# Shaping a minibinder against MazF3

A phenylalanine near the C-terminus of the mRNA interferase MazF3, the only one in this target's sequence, meets two helices of the starting design, an 80-residue minibinder. Every structure and binding effect described here is computed, and none is measured.

Target sequence: MRPIHIAHLDKTRPVLVLTRELVRPYLTRVTIAPITSTIRGLSTEVPVGASNGLDHDSVVSCDNVVTVPTSTLGRLIGHLLPGQETQLAEAIRAAFDLA

Starting binder: GDDDDDDDDDVEALAAMFLDLILLLSVDDGSDEARAVARRIVRAFSSAKSEAELREAARDLGLEPAFDAFLRAVRRRRSQ

This is the structural model for those sequences.
């Protein structure tokens, strides 16, 4: 299951790590999606919350995916759940018009 | 001119991002075959230094339409 970390971006905020853990040792960057409590109800959002280690009902925003140095990541907060992994794949396809 | 260095700086980020998205959408059943596919994809994009090289790597893997869609989505967001 994909991990959720604190990240030091424009401000400190939770992020979902999209980079597959098995390939991270070979990479100096990670691809992340920010998590926000500003919920817009878009097909590019994945609902997350307390079951994932977060304080508030939130969404993973797949419209704001970025690739950053691995040093940007801080402490582990939690993980996605299996049903959310399926939702993530659908949200990514929507955000990038992928089949 | 005012053509920006952002395009050159973004090539490695584009490669890493596209790689990560393709792997995210790939079947990962934990098999040796899934790991071999992932390693092949990582190798294909690791040496690309330009958008043209990224497109060639994507074409060699049968992913050029996905790469085109990815670039359109990234560029749409940069223009906002």
């Amino acid at each position: 299951m994909r991990p959720i970390h604190i990240a030091h971006l424009d401000k400190t905020r939770p992020v979902l790590v999209l980079t597959r853990e098995l390939v991270r040792p070979y990479l100096t960057r990670v691809t992340i999606a920010p998590i926000t409590s500003t919920i817009r109800g878009l097909s590019t959002e994945v609902p997350v919350g307390a079951s994932n280690g977060l304080d508030h009902d939130s969404v993973v925003s797949c419209d704001n995916v970025v690739t950053v140095p691995t040093s940007t990541l801080g402490r582990l907060i939690g993980h996605l759940l299996p049903g959310q992994e399926t939702q993530l794949a659908e949200a990514i396809r929507a955000a990038f018009d992928l089949a | 001119g005012d053509d920006d260095d952002d395009d050159d700086d973004d090539v490695e980020a584009l490669a890493a991002m596209f790689l990560d998205l393709i792997l995210l959408l790939s079947v990962d059943d934990g098999s040796d075959e899934a790991r071999a596919v992932a390693r092949r994809i990582v190798r294909a994009f690791s040496s690309a230094k330009s958008e043209a090289e990224l497109r060639e790597a994507a074409r060699d893997l049968g992913l050029e339409p996905a790469f085109d869609a990815f670039l359109r989505a990234v560029r749409r967001r940069r223009s906002q």

That phenylalanine, target Phe96, touches Met17 and Leu21 on the binder's first helix and Phe70 and Ala73 on its fourth. Each mutant is made from the running best, initially the starting binder, and compared with it.

## Mutant 1

Where Glu12Gln and Leu24Trp are made, predicted affinity falls steeply. On the first helix, Glu12 forms a salt bridge with target Arg29, and Leu24 nestles among target Arg2, Leu18, Leu88, Ala89 and Ile92. The mutant cannot be placed reliably on the target. Tryptophan may overfill the pocket, but the lost charge could also matter.

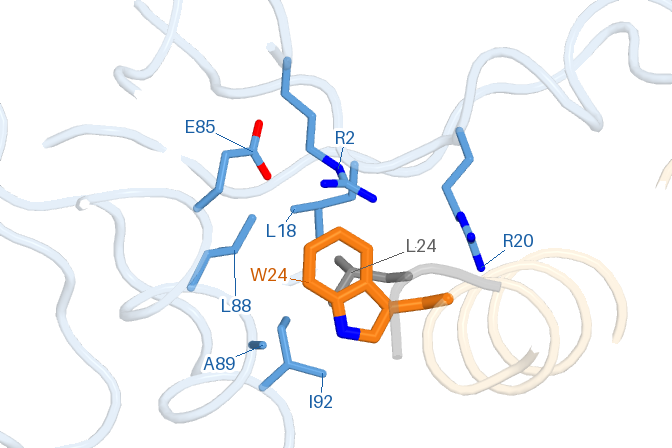
Leu24Trp, with the old side chain gray, the new one orange, and target residues including Leu18, Leu88 and Ile92 blue. In every panel, a dashed line is a polar contact in that particular model; a bond that most other predictions lack is treated as absent in the text.

## Mutant 2

For Asp20Thr, the prediction is improved binding. This first-helix aspartate hydrogen-bonds to target Thr19 and Thr31. Threonine touches both, keeps the bond to Thr19 and adds contact with target Leu18, while binder Ala13 settles against target Thr67. A neutral, partly nonpolar side chain probably costs less to bury here than a carboxylate. The change is carried forward.

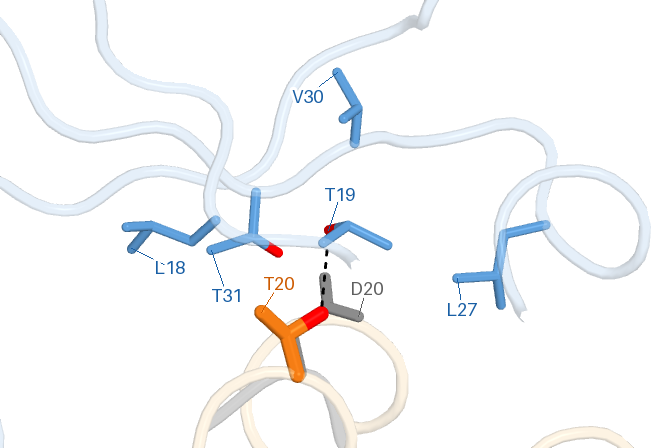
Asp20Thr beside target Leu18, Thr19 and Thr31.

## Mutant 3

If you make Ala73Val, predicted binding stays about level. Either side chain rests against target Phe96 from the fourth helix, and binder Arg77 now reaches that ring too. The extra bulk brings no evident benefit, so alanine stays.

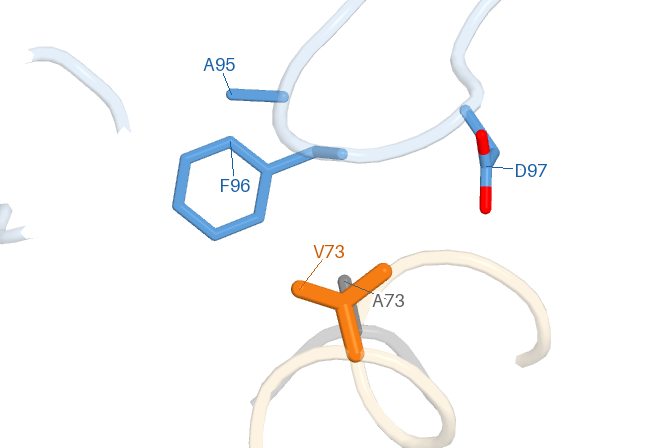
Ala73Val near target Ala95, Phe96 and Asp97.

## Mutant 4

If Glu12Ser and Leu21Glu go ahead, the running best is expected to remain much the better binder. No trustworthy binding arrangement emerges. Serine cannot form the salt bridge to target Arg29, and glutamate puts a charge where leucine meets the nonpolar target Ile92 and Phe96. Either could be costly.

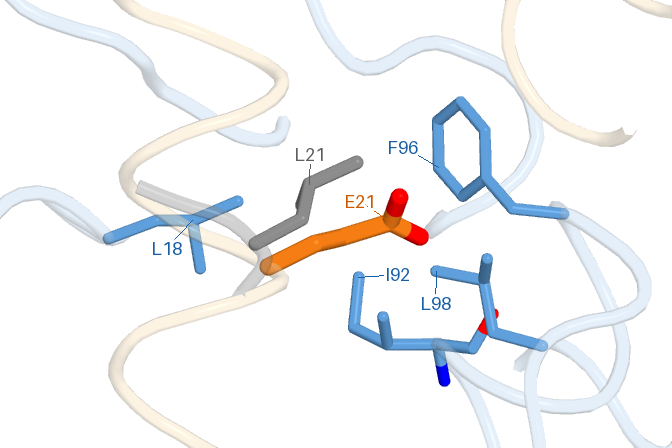
Leu21Glu, overlaid on the earlier design's pose, with target Ile92, Phe96 and Leu98.

## Mutant 5

Where Arg77Tyr is made, modelled affinity drops. Like arginine, tyrosine at this fourth-helix position touches and hydrogen-bonds to target Asp63 and Ala95. It cannot form the salt bridge with Asp63, which suggests that the positive charge itself is useful.

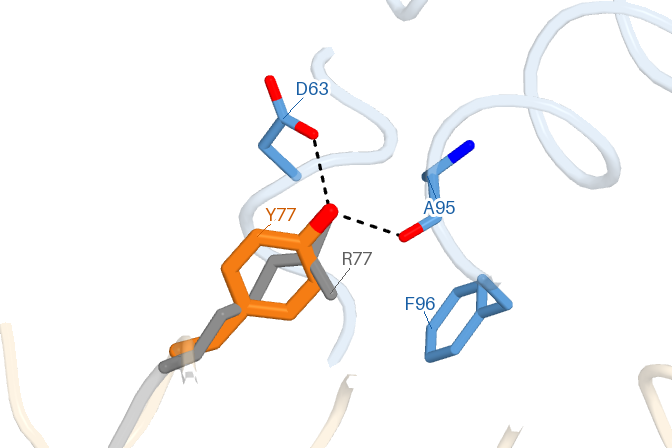
Arg77Tyr with target Asp63, Ala95 and Phe96.

## Mutant 6

For Ala16Met with Ala38Tyr, the computed verdict is weaker binding. Both alanines only graze the target. Methionine on the first helix reaches target Leu27 and Thr67, and tyrosine on the second reaches target Arg20 and Leu22. However, binder Ala13 and Leu19 lose their respective contacts with target Thr67 and Leu27, so the new packing may come at the expense of the old.

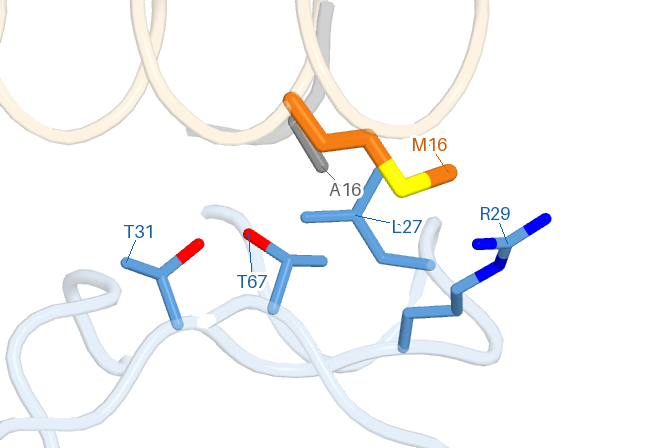
Ala16Met among target Leu27, Arg29, Thr31 and Thr67.

## Mutant 7

If you make Ala13Gln and Ala38Trp, predicted binding goes down sharply. Glutamine only skims target Thr67, where alanine sits snugly. Tryptophan gains contact with target Arg20 and Leu22, but binder Asp28 no longer lies against Arg20. Both mutants with a large ring at position 38 fare poorly, though neither isolates its effect.

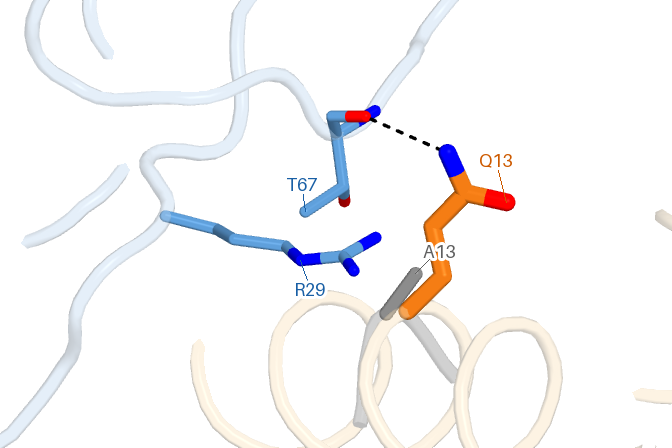
Ala13Gln beside target Arg29 and Thr67.

## Mutant 8

If Leu21Trp goes ahead, the running best is predicted to bind far better than the mutant. Leucine fits against target Ile92 and Phe96, whereas the tryptophan version has no dependable placement. Being hydrophobic is evidently not enough at this position, where space is probably tight.

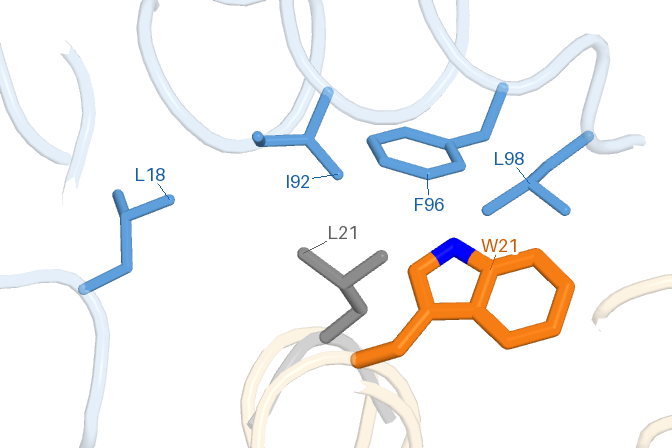
Leu21Trp with target Leu18, Ile92, Phe96 and Leu98.

## Mutant 9

Where Leu25Tyr and Arg77Asp are made, computed affinity plunges. First-helix Leu25 touches target Ala89, Ile92, Arg93 and Leu98. Tyrosine gives up Ile92 and Leu98, and binder Leu24 loses much of its packing. Aspartate hardly reaches target Asp63 and may repel it. New polar links, including a salt bridge from binder Arg76 to target Asp97, do not compensate.

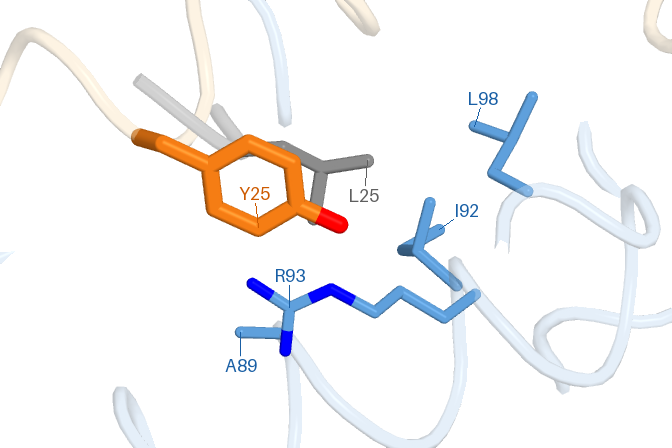
Leu25Tyr among target Ala89, Ile92, Arg93 and Leu98.

## Mutant 10

For Arg39Phe with Ala66Gln, the prediction is stronger binding. Arg39 on the second helix has no lasting contact, but phenylalanine lies against target Leu22 and Tyr26, a patch suited to a nonpolar ring. On the fourth helix, glutamine extends to target Leu98, which alanine only brushes. Either change could supply the gain, and both are carried forward.

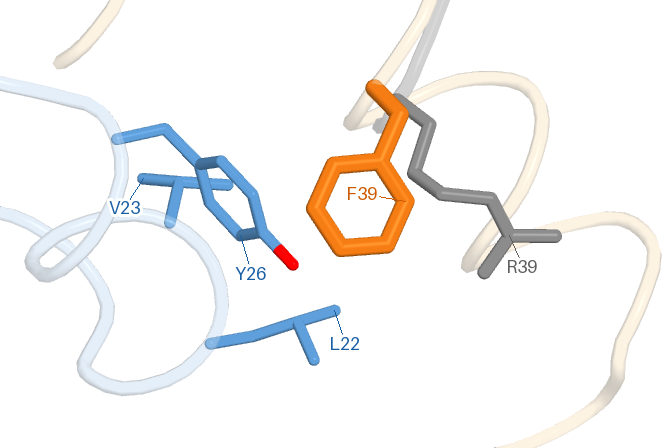
Arg39Phe near target Leu22, Val23 and Tyr26.

## Mutant 11

If you make Ala69Tyr, modelled binding goes down a long way. The fourth-helix alanine sits against target Asp97. Tyrosine loses that contact and only grazes target Phe96, suggesting that the ring is too large for such a close approach.

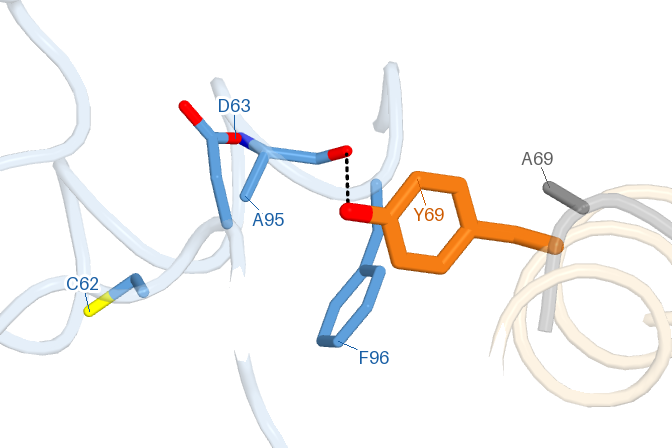
Ala69Tyr, with the old binder overlaid on the new pose, near target Asp63, Ala95 and Phe96.

## Mutant 12

If Leu19Phe and Leu23Ser go ahead, the running best is expected to stay far ahead in binding. Both lie on the first helix. Phenylalanine preserves contact with target Leu27, while serine leaves target Val23 to hydrogen-bond with target Arg20. Binder Thr20 also loses its bond to target Thr19, and binder Ala13 parts from target Thr67. These losses plausibly outweigh the new contacts.

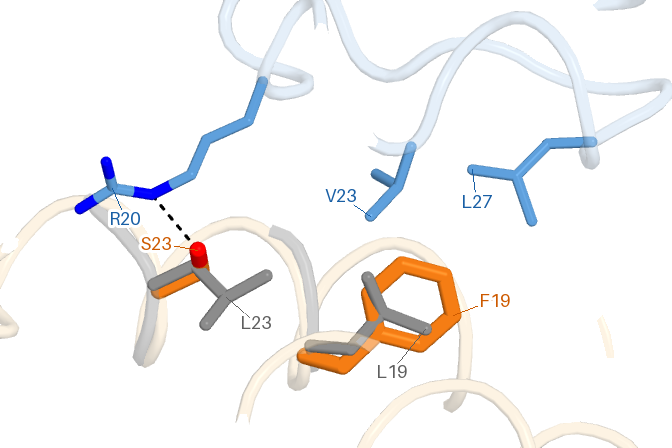
Leu23Ser and Leu19Phe with target Arg20, Val23 and Leu27.

## Mutant 13

Where Leu23Ala and Arg77Asn are made, predicted affinity falls heavily. Alanine scarcely reaches target Val23, which also loses contact with binder Val42. Asparagine keeps a hydrogen bond to the backbone of target Asp63 but gives up the salt bridge and the contacts with target Ala95. Shortening these side chains appears to loosen two separate patches.

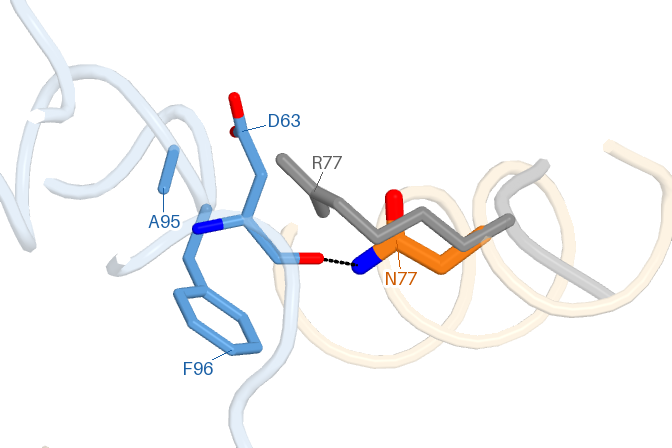
Arg77Asn beside target Asp63, Ala95 and Phe96.

## Mutant 14

For Ala13Asn with Leu25Ala, the computed verdict is much weaker binding. Asparagine stays against target Thr67 and adds a hydrogen bond to target Arg29. Alanine at 25 offers only a backbone hydrogen bond to target Arg93 in place of leucine's broad packing. That loss is the likelier cause, though the pairing leaves it unproven.

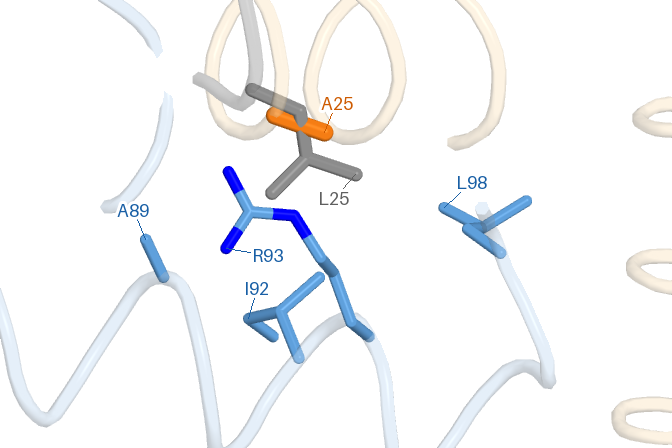
Leu25Ala with target Ala89, Ile92, Arg93 and Leu98.

## Mutant 15

If you make Phe39Leu, predicted binding stays roughly put. Leucine retains contact with target Tyr26 while letting go of target Leu22, so an aromatic ring seems optional here. The running best keeps phenylalanine.

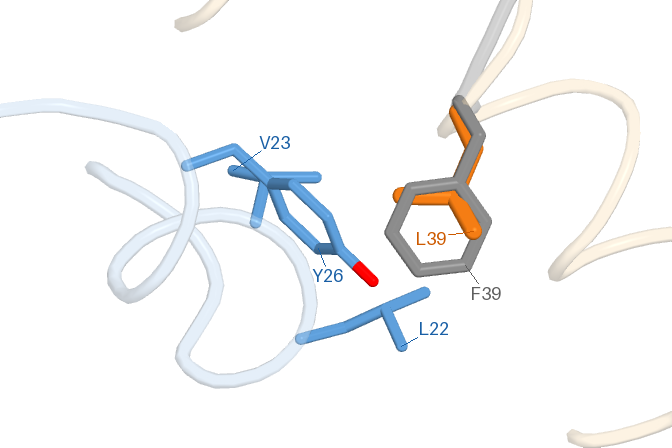
Phe39Leu beside target Leu22, Val23 and Tyr26.

## Mutant 16

If Ser26Tyr and Ala69Ser go ahead, the running best is predicted to be outperformed. At the end of the first helix, Ser26 only brushes target Arg20, whereas tyrosine rests on target Ala99. Serine at 69 stays small and replaces alanine's packing with a hydrogen bond to the backbone of target Asp97.

The nearby binder loop also trades Asp28's salt bridge and packing with target Arg20 for backbone hydrogen bonds from Val27 and Asp28. The credit cannot be divided, and both changes are carried forward.

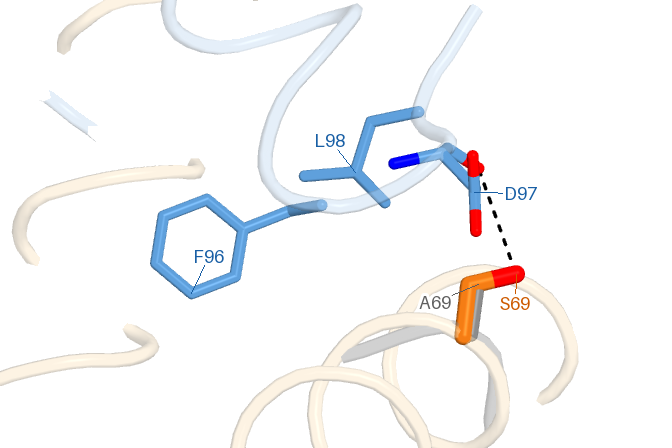
Ala69Ser near target Phe96, Asp97 and Leu98.

## Mutant 17

Where Leu25Glu and Asp29Asn are made, modelled affinity drops sharply. Glutamate gains a salt bridge with target Arg93 but abandons target Ile92 and Leu98. In the binder's loop, position 29 loses its faint contact with target Arg20, and the neighboring backbone bonds to that arginine disappear. The new charge pair seems a poor exchange.

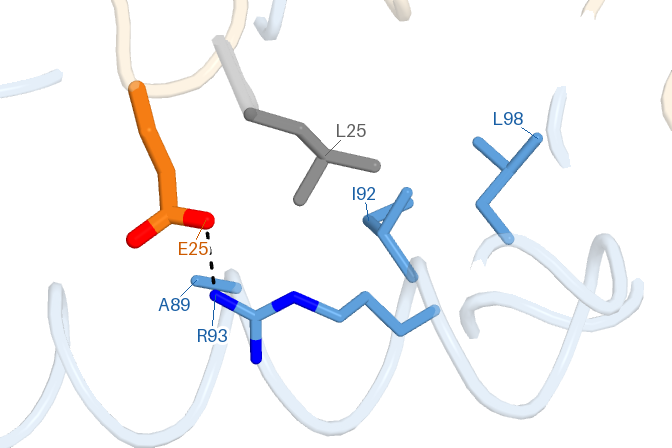
Leu25Glu among target Ala89, Ile92, Arg93 and Leu98.

## Mutant 18

For Arg77Asn alone, the prediction is weakened binding. Of arginine's contacts, only the hydrogen bond to the backbone of target Asp63 survives, again pointing to the value of charge and reach. The larger fall in mutant 13 suggests that Leu23Ala does harm of its own, although that mutant has a different parent.

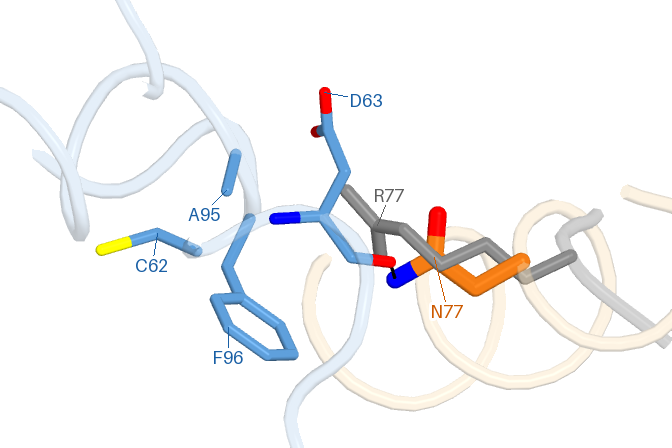
Arg77Asn with target Cys62, Asp63, Ala95 and Phe96.

## Mutant 19

If you make Leu25Gln, computed binding goes down. Glutamine touches and hydrogen-bonds to target Arg93 but loses target Ala89, Ile92 and Leu98. Binder Leu24 and Tyr26 also part from target Ala89 and Ala99, respectively, although binder Asp28 regains its salt bridge. This single change supports the inference that position 25 needs nonpolar packing.

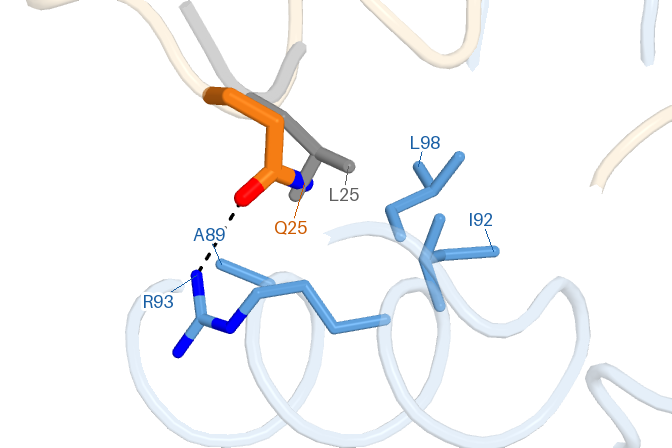
Leu25Gln beside target Ala89, Ile92, Arg93 and Leu98.

## What MazF3 wants from a binder

The overall best is mutant 16, carrying Asp20Thr, Ser26Tyr, Arg39Phe, Ala66Gln and Ala69Ser. It is predicted to bind far better than the start, with a confidently modelled interface.

Final binder: GDDDDDDDDDVEALAAMFLTLILLLYVDDGSDEARAVAFRIVRAFSSAKSEAELREAARDLGLEPQFDSFLRAVRRRRSQ

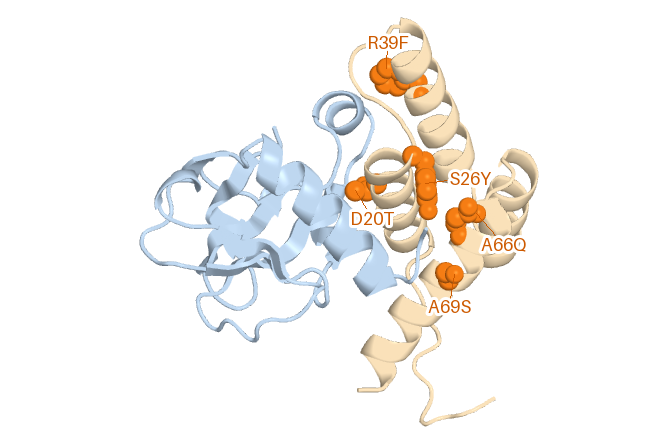
The final complex, with the target pale blue, the binder pale orange and side chains that differ from the start as orange spheres.

The predictions favor a nonpolar face on the binder's first helix. Leu21, Leu24 and Leu25 cover the surface around target Ile92, while binder Leu23 covers target Val23. Binder Met17, Leu21, Phe70 and Ala73 surround target Phe96, with valine also tolerated at 73. At binder position 20, threonine is preferred to aspartate.

Around this core, the predictions favor arginine at 77 to pair with target Asp63, phenylalanine or leucine at 39 against target Tyr26, and a small residue at 69 beside target Asp97. Binder Tyr26 and Gln66 add contacts with the target's C-terminus, and binder Glu12 pairs with target Arg29, though none of these is tested alone.

They disfavor large rings at 21 and 69, a polar replacement at 25, and loss of the positive charge at 77. Paired changes also cast suspicion on bulky residues at 24 and 38 and short ones at 23. Against this target, a new hydrogen bond or salt bridge is not expected to repay the loss of a well-seated leucine.